The binder covers a patch of β-sheet on a DUF2147 domain-containing protein from Bacteroidota, together with an adjoining hydrophobic loop. Charged side chains border the sheet's nonpolar center. All structures and binding effects described here are computational predictions, with no experimental measurement behind them.

Target sequence: MLRLFSLLLLTATLASTTLAQSKPDAILGEWLSPKKDSRLLIYQQAGKYFGKITWGTGGPAKDEKNPNPALRNRDLIGLVILNDFQHDGEQTWEGGTIYDPRDGKTYSCKMTLKDASNLSIRGYVGVSLFGRSEVWTKVKGASNQ

The starting design, an 85-residue helical minibinder: DDYDFFEELKLKAELQKIVKKDPKLKEIYESGLELAKKYKGDIEKTKEELIKVAKEMVKGFTEKEFKVFVLIFGFDKEELEKLKQ

Predicted complex (target, then binder):
Amino acid sequence: MLRLFSLLLLTATLASTTLAQSKPDAILGEWLSPKKDSRLLIYQQAGKYFGKITWGTGGPAKDEKNPNPALRNRDLIGLVILNDFQHDGEQTWEGGTIYDPRDGKTYSCKMTLKDASNLSIRGYVGVSLFGRSEVWTKVKGASNQ
Amino acid sequence: DDYDFFEELKLKAELQKIVKKDPKLKEIYESGLELAKKYKGDIEKTKEELIKVAKEMVKGFTEKEFKVFVLIFGFDKEELEKLKQ
Repeated sequence: MLRLFSLLLLTATLASTTLAQSKPDAILGEWLSPKKDSRLLIYQQAGKYFGKITWGTGGPAKDEKNPNPALRNRDLIGLVILNDFQHDGEQTWEGGTIYDPRDGKTYSCKMTLKDASNLSIRGYVGVSLFGRSEVWTKVKGASNQ
Repeated sequence: DDYDFFEELKLKAELQKIVKKDPKLKEIYESGLELAKKYKGDIEKTKEELIKVAKEMVKGFTEKEFKVFVLIFGFDKEELEKLKQ
């Protein structure tokens, strides 16, 4: 009489859902829009974080809708649209703004690294509850696309 | 059909003006703000708890009021189904 011992070792892997802490410079570099029609370079200056347009399709050539008439002749390429972010010590850069060059409007904004290659950018009106997020992806290698 | 990122933000700014003039929408908007404070800006948790509060209130909404409610809070398809339960 053969007794089969089925030892089903069900190891419940604890999927850690803890939010990863990110170093302040983890956000630096070039990011591609969800529609793959624009790129932003995120950089640090004077203890704050900024983002400028490095590439894009289908947008205006100039910052023509800027509320300041003196700024309207600026090229969109090189235009800083993410302003004044501060790292929160975890995975979020907050307290900044995002500028829409299509109509000259500015919104409150925060950015959260979901992981090393996925950056959630949330624009909002008033409190962050009343906002919209989208995920940008890290650009690897050369920027010659 | 779908609003892009900036179009949606612009829409939310305009909808807040409508919300503040409609007593039913203003009440549920204020509930959302209170829940957001309670959960320290955790959007997913805030929306989850708001759905529980909102189920009875939305039964009295006009079609327009319900549409504004959905748009201002940004409920997705699954969240909308929970409102109907």

The binder's helix 1 lies across the sheet, over target residues Ile98, Tyr107, Ile121 and Gly123, with Arg102, Asp103 and Arg132 at the rim. Helices 2, 3 and 4 gather around Leu129 and Phe130 of the target's loop. Each step mutates the working design, meaning the best so far, and is compared with it.

## Step 1: Phe5Tyr/Leu9Gln

Binding-wise, the Phe5Tyr/Leu9Gln variant is predicted to be severely impaired. In helix 1, Phe5 rests on the target's Ile98, Ile121, Gly123, Arg132 and Glu134, while Leu9 covers its Tyr107, Gly123 and Gly131. Both mutations bring polar groups into this packing, and the variant has no reliable binding pose. The pair is dropped, with the share of each unresolved.

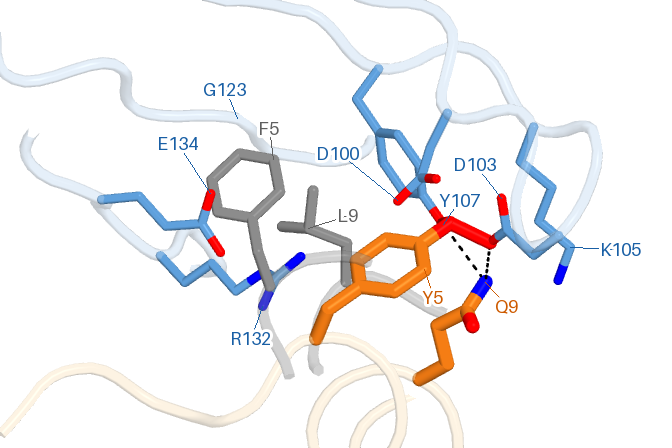
Phe5Tyr/Leu9Gln, with old side chains in gray, new ones in orange, and target residues including Tyr107, Gly123 and Arg132 in blue. Only one of the repeated predictions is pictured each time, with dashes for its possible hydrogen bonds; the text follows the consensus of the predictions, so the two can differ.

## Step 2: Glu8Gln

Predicted affinity for the Glu8Gln variant goes down. Glu8, in helix 1, both lies against the target's Arg132 and forms a salt bridge with it. Glutamine keeps the packing but lacks the charge, so the ion pair appears to contribute. Glu8 stays.

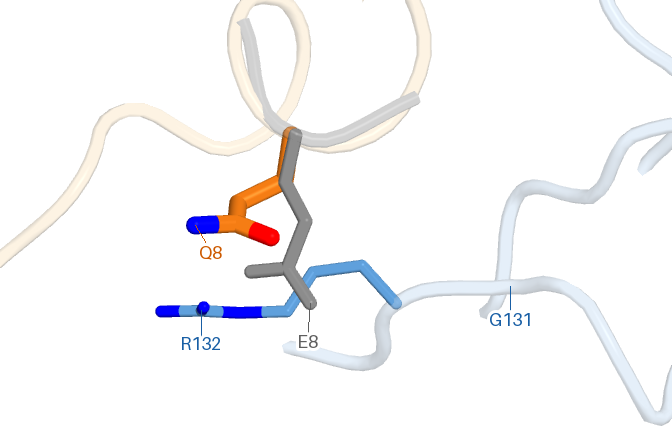
Glu8Gln beside the target's Gly131 and Arg132.

## Step 3: Phe5Tyr

The Phe5Tyr variant's affinity is estimated to be far below that of the working design. One added hydroxyl, with Leu9 untouched, is enough to leave the binder's placement uncertain. The site over the target's Ile121 and Gly123 may offer that group neither room nor a hydrogen-bond partner. Phe5 is retained.

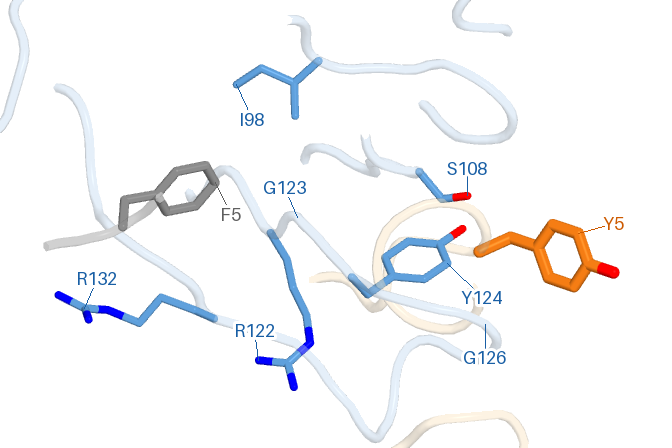
Phe5Tyr laid onto the earlier design's pose, with the target's Ile98, Gly123 and Arg132.

## Step 4: Glu8Gln/Phe73Tyr

If the binder takes on Glu8Gln/Phe73Tyr, its engagement with the target is expected to be roughly preserved. The salt bridge to target Arg132 is lost again, while Tyr73 in helix 4 keeps the old ring's contacts with target Leu129 and Phe130. Elsewhere, binder Gln16 and Val19 reach Phe130 as Leu33 leaves it, binder Tyr29 meets target Val127, and binder Tyr3 loses its backbone hydrogen bond to Arg132.

Since Glu8Gln alone is harmful, Phe73Tyr may be compensating. With no net gain, neither is kept.

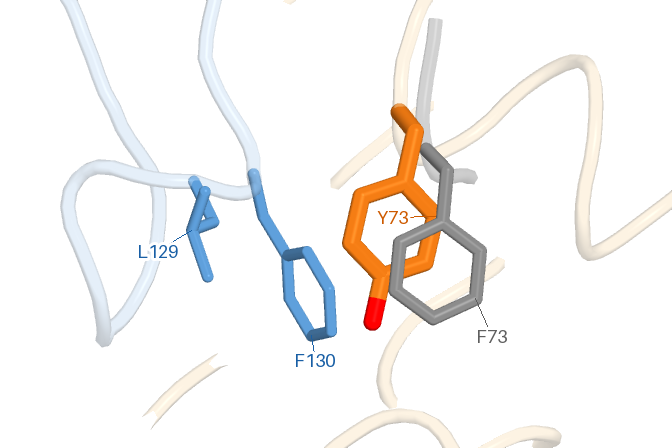
Phe73Tyr with the target's Leu129 and Phe130.

## Step 5: Phe5Asp

In terms of modelled binding, the Phe5Asp variant is badly impaired. Aspartate removes the ring that covers the target's Ile98 and Ile121 and would put a negative charge near its Glu134. Either could explain why no dependable complex emerges, and the mutation is discarded.

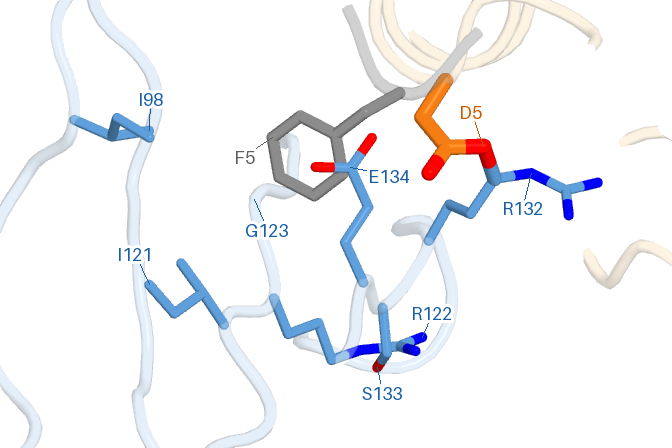
Phe5Asp among the target's Ile98, Ile121, Arg132 and Glu134.

## Step 6: Tyr3Phe/Gly32Ala

Computed affinity falls for the Tyr3Phe/Gly32Ala variant. Position 3, in the binder's opening loop, hydrogen-bonds to target Arg132 through its backbone with either ring. Position 32, in helix 2, only grazes target Leu129 before and after. These contacts do not explain the decline.

Farther off, binder Lys12 trades packing on target Phe130 for a hydrogen bond to the Gly131 backbone, and binder Gln16 loses its bond to the target's Val125 backbone. The pair is set aside.

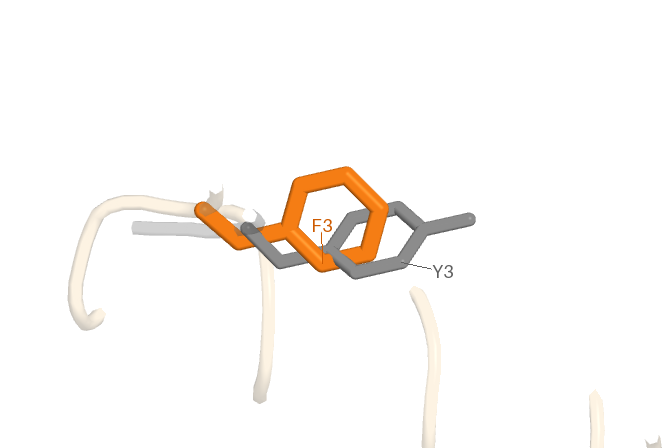
Tyr3Phe, with no target residue near enough to be drawn.

## Step 7: Glu7Trp/Gln16Met

The Glu7Trp/Gln16Met variant's estimated affinity is lower than the working design's. Both sites are in helix 1, and position 7 makes no lasting target contact with either side chain. Methionine cannot reproduce Gln16's hydrogen bond to the target's Val125 backbone and finds nothing in exchange. That loss may matter, though the tryptophan could also be responsible. Neither is carried forward.

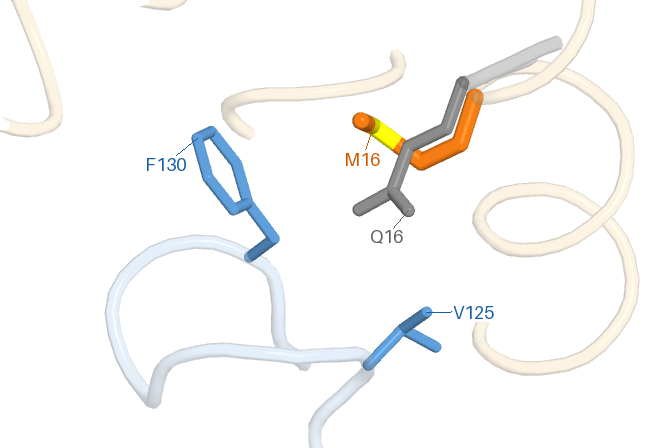
Gln16Met near the target's Val125 and Phe130.

## Step 8: Leu33Pro

With Leu33Pro, the binder's engagement is predicted to be greatly weakened. Leu33 reaches from helix 2 to the target's Phe130, whereas the proline variant cannot be placed with confidence. Proline lacks the backbone hydrogen that a helix relies on, so it probably disturbs the fold as well as the contact. Leu33 remains.

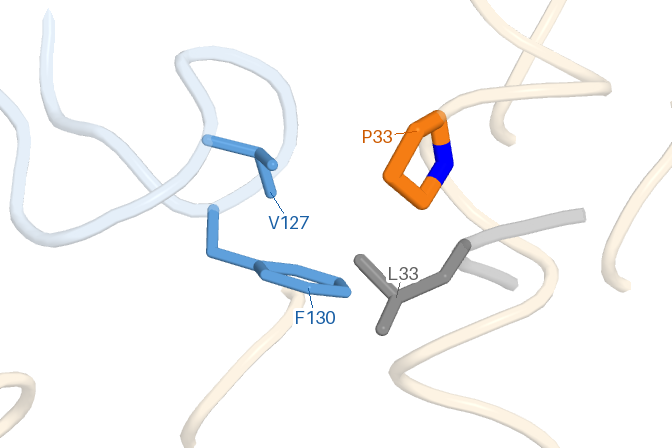
Leu33Pro with the target's Val127 and Phe130.

## Step 9: Phe6Leu/Lys47Met

Binding of the Phe6Leu/Lys47Met variant is computed to be heavily impaired. Phe6, in helix 1, spreads over the target's Ile98, Tyr99, Asp100, Arg102 and Tyr107, while Lys47 in helix 3 merely brushes its Leu129. No convincing pose survives. Loss of the broad ring is the likelier cause, although the pair does not isolate it, and both mutations are rejected.

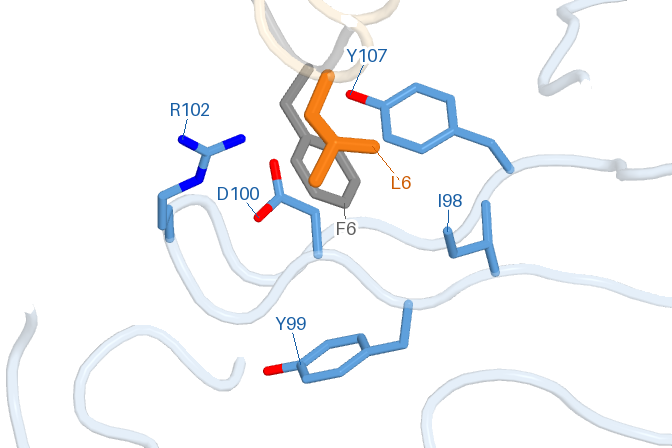
Phe6Leu among the target's Ile98, Tyr99, Asp100, Arg102 and Tyr107.

## Step 10: Gly32Met/Ile43Asn

Predicted affinity for the Gly32Met/Ile43Asn variant drops. Met32 gains packing on the target's Phe130, but Asn43, in helix 3, gives up isoleucine's contacts with target Arg122 and Leu129. The binder shifts, so that its Ala36 and Leu50 meet Leu129 in place of its Thr46. A polar side chain probably suits this nonpolar neighborhood poorly, though the larger methionine may also force the movement. The working design stands.

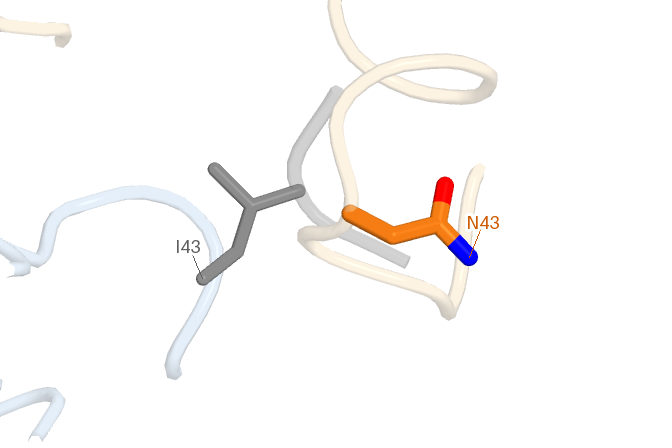
Ile43Asn with the old binder laid onto the new pose and no target residue close enough to be drawn.

## Step 11: Gly32Phe/Ile43Ala

The Gly32Phe/Ile43Ala variant's affinity is estimated to be much lower than the working design's. Phe32 presses against the target's Val127, Leu129 and Phe130, but Ala43 hardly reaches Leu129. Binder Leu33 and Phe73 also lose touch with Phe130 and Leu129, respectively. The new ring may displace established packing while alanine leaves a gap. Neither is adopted.

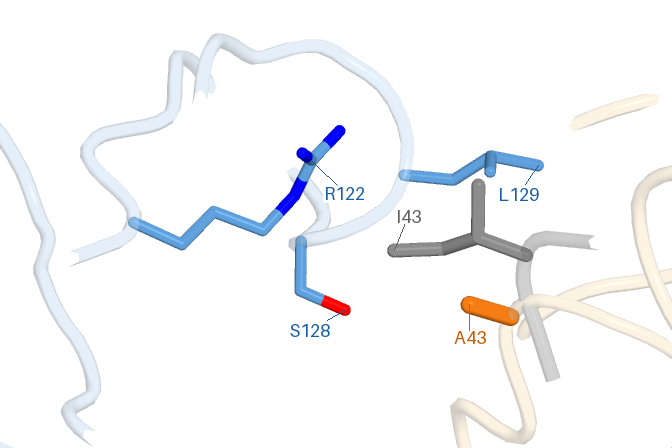
Ile43Ala beside the target's Arg122, Ser128 and Leu129.

## Step 12: Asp4His/Leu33Tyr

If the binder takes on Asp4His/Leu33Tyr, its engagement is expected to suffer greatly. Histidine removes the negative charge that pairs the opening loop with target Arg102, and tyrosine may be too bulky for leucine's place against target Phe130. Without a trustworthy pose or either mutation tested singly, the cause stays open. Both are dropped.

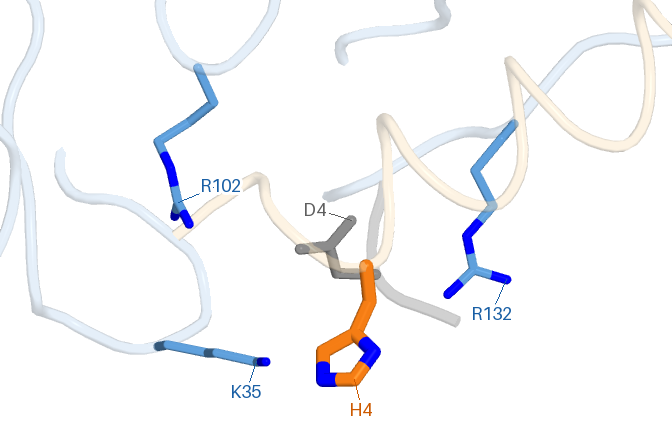
Asp4His with the target's Lys35, Arg102 and Arg132.

## Step 13: Phe5Leu

Binding-wise, the Phe5Leu variant is predicted to be sharply impaired. Leucine is still hydrophobic, yet the binder no longer settles reliably on the sheet. This suggests that shape matters too: target Gly123 has no side chain, leaving a shallow floor that a flat ring can cover better than a branched chain. Phe5 stays.

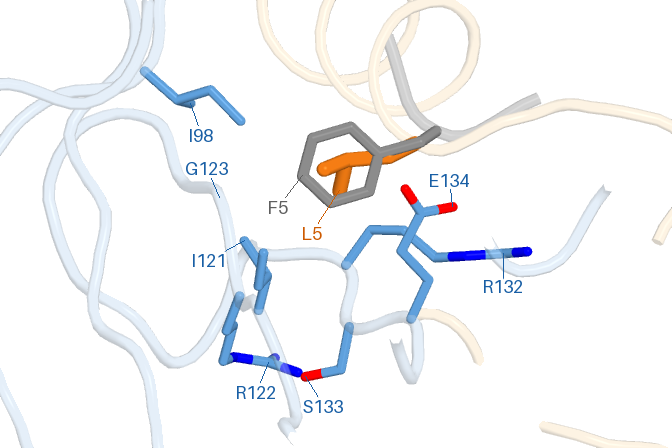
Phe5Leu with the target's Ile98, Ile121, Gly123 and Arg132.

## Step 14: Tyr29Lys/Ile72Leu

Predicted affinity for the Tyr29Lys/Ile72Leu variant goes up. Position 29 in helix 2 and position 72 in helix 4 both touch the target's Phe130, before and after. Lysine's flexible hydrocarbon stem or leucine's different branching may fit that ring better, and both residues favor helices, but the contacts alone do not explain the gain.

Binder Gln16 loses its hydrogen bond to target Val125, so that bond appears dispensable here. This variant becomes the working design.

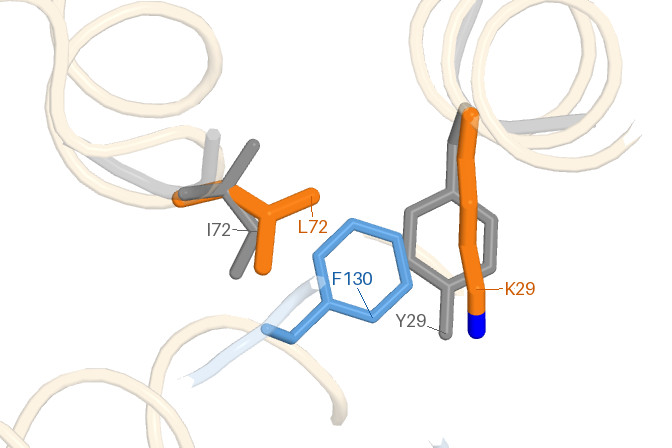
Tyr29Lys/Ile72Leu around the target's Phe130.

## Step 15: Ala36Phe

The Ala36Phe variant's affinity is estimated to be higher than that of the new working design. Alanine at this helix 2 position scarcely reaches the target's Leu129, whereas phenylalanine lies against both Val127 and Leu129. Binder Phe5 also picks up target Ser133. The ring seems to cover more of the hydrophobic loop without dislodging its neighbors, and it joins the working design.

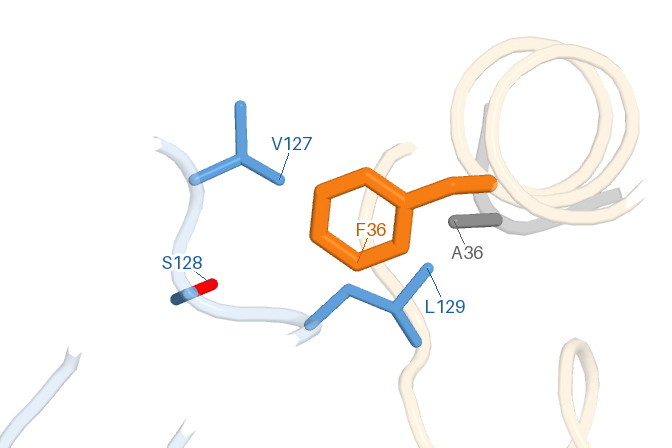
Ala36Phe with the target's Val127, Ser128 and Leu129.

## Step 16: Phe5Arg/Ala13Gly

With Phe5Arg/Ala13Gly, modelled engagement is far poorer. Arg5 leaves the ring's site and only skims the target's Arg102 and Glu134. Gly13 loses alanine's contact with target Val125 and may loosen helix 1. The binder moves, bringing its Lys47 near the like-charged target Arg122. Earlier steps make position 5 the main suspect, and neither mutation is kept.

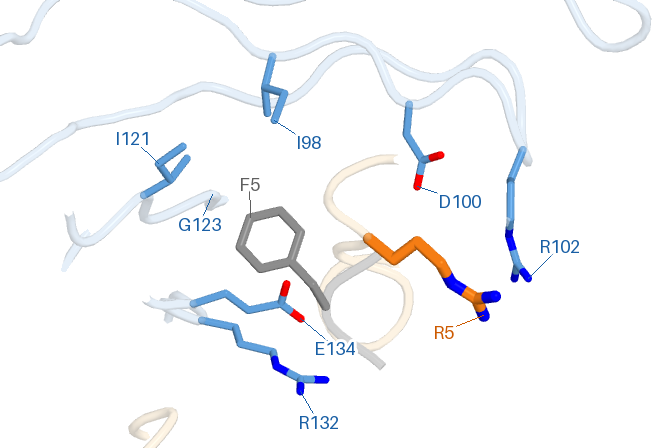
Phe5Arg among the target's Ile98, Arg102, Arg132 and Glu134.

## Step 17: Phe36Ile

Binding of the Phe36Ile variant is predicted to be strongly impaired. Isoleucine holds the target's Leu129 but loses Val127. New contacts from binder Leu33 to Val127 and binder Leu9 to target Arg132 do not make up for it. The shorter, β-branched side chain probably lacks the ring's reach and suits the helix less well. Phe36 remains.

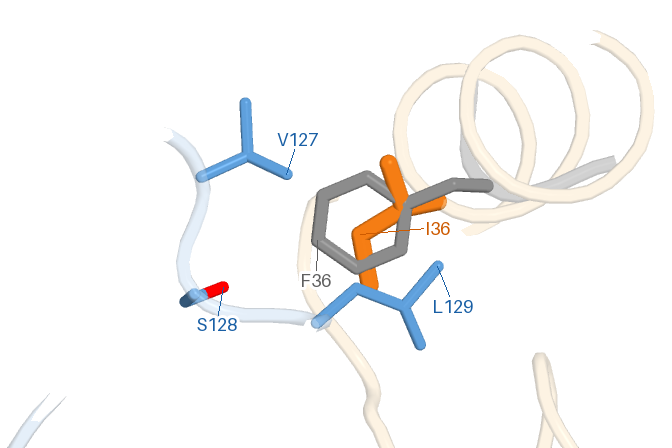
Phe36Ile beside the target's Val127, Ser128 and Leu129.

## Step 18: Phe6Lys

Computed affinity for the Phe6Lys variant plunges. In the working design, Phe6 covers the target's Ile98, Tyr99, Asp100 and Tyr107; with lysine, no pose is credible. Any attraction to Asp100 apparently cannot replace the aromatic packing, so Phe6 is retained.

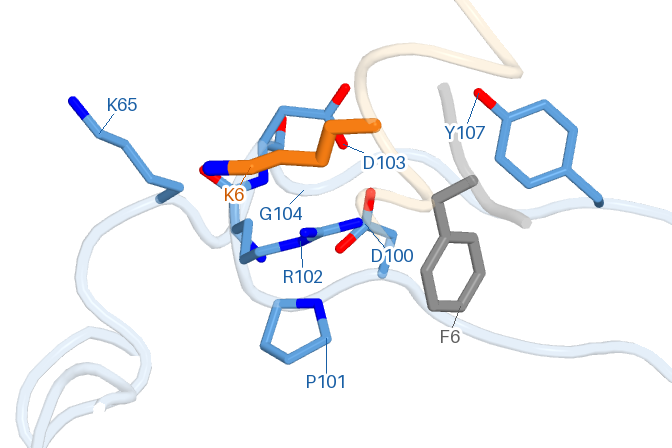
Phe6Lys laid onto the earlier design's pose, with the target's Asp100, Arg102, Asp103 and Tyr107.

## Step 19: Ile43Val

The Ile43Val variant's estimated affinity is close to the working design's. Valine, one carbon smaller, keeps the target's Arg122 and Leu129 and gives up Ser128, which binder Phe36 now touches. Binder Phe5 loses target Ser133. A smaller branched hydrophobe seems adequate here but brings no advantage, so Ile43 stays.

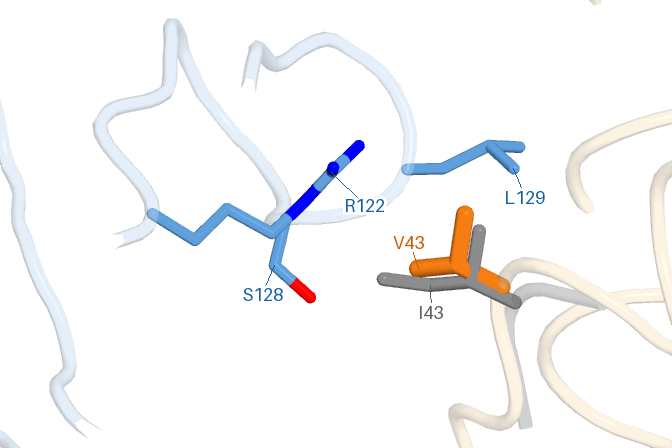
Ile43Val with the target's Arg122, Ser128 and Leu129.

## The resulting design

The best design overall is that of step 15, carrying Tyr29Lys/Ala36Phe/Ile72Leu. It is predicted to bind far better than the starting design, with a confidently modelled interface.

Final sequence: DDYDFFEELKLKAELQKIVKKDPKLKEIKESGLELFKKYKGDIEKTKEELIKVAKEMVKGFTEKEFKVFVLLFGFDKEELEKLKQ

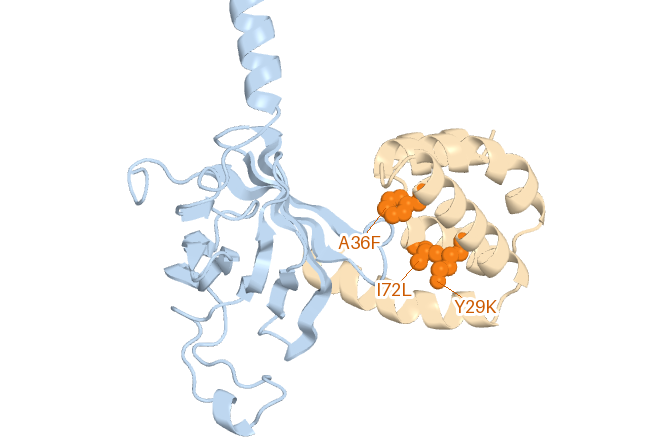
The final complex, with the target in pale blue, the binder in pale orange, and side chains that differ from the start as orange spheres.

## What this target wants

On the sheet, the predictions favor phenylalanine at binder positions 5 and 6. At position 5, even tyrosine and leucine cause large losses. They also favor an acid at position 8 to pair with target Arg132. Binder Asp4 and Lys10 form further salt bridges, to target Arg102 and Asp103, though their separate worth is untested.

Around the target's Val127, Leu129 and Phe130, the predictions favor a fitted nonpolar enclosure: phenylalanine at binder position 36, isoleucine or valine at 43, and leucine at 33. Lys29 and Leu72 are supported as a pair, and position 73 appears to accept phenylalanine or tyrosine.

They argue against shrinking or adding polarity to the rings on the sheet, putting proline at position 33, and adding bulk at 32 while giving up the packing at 43.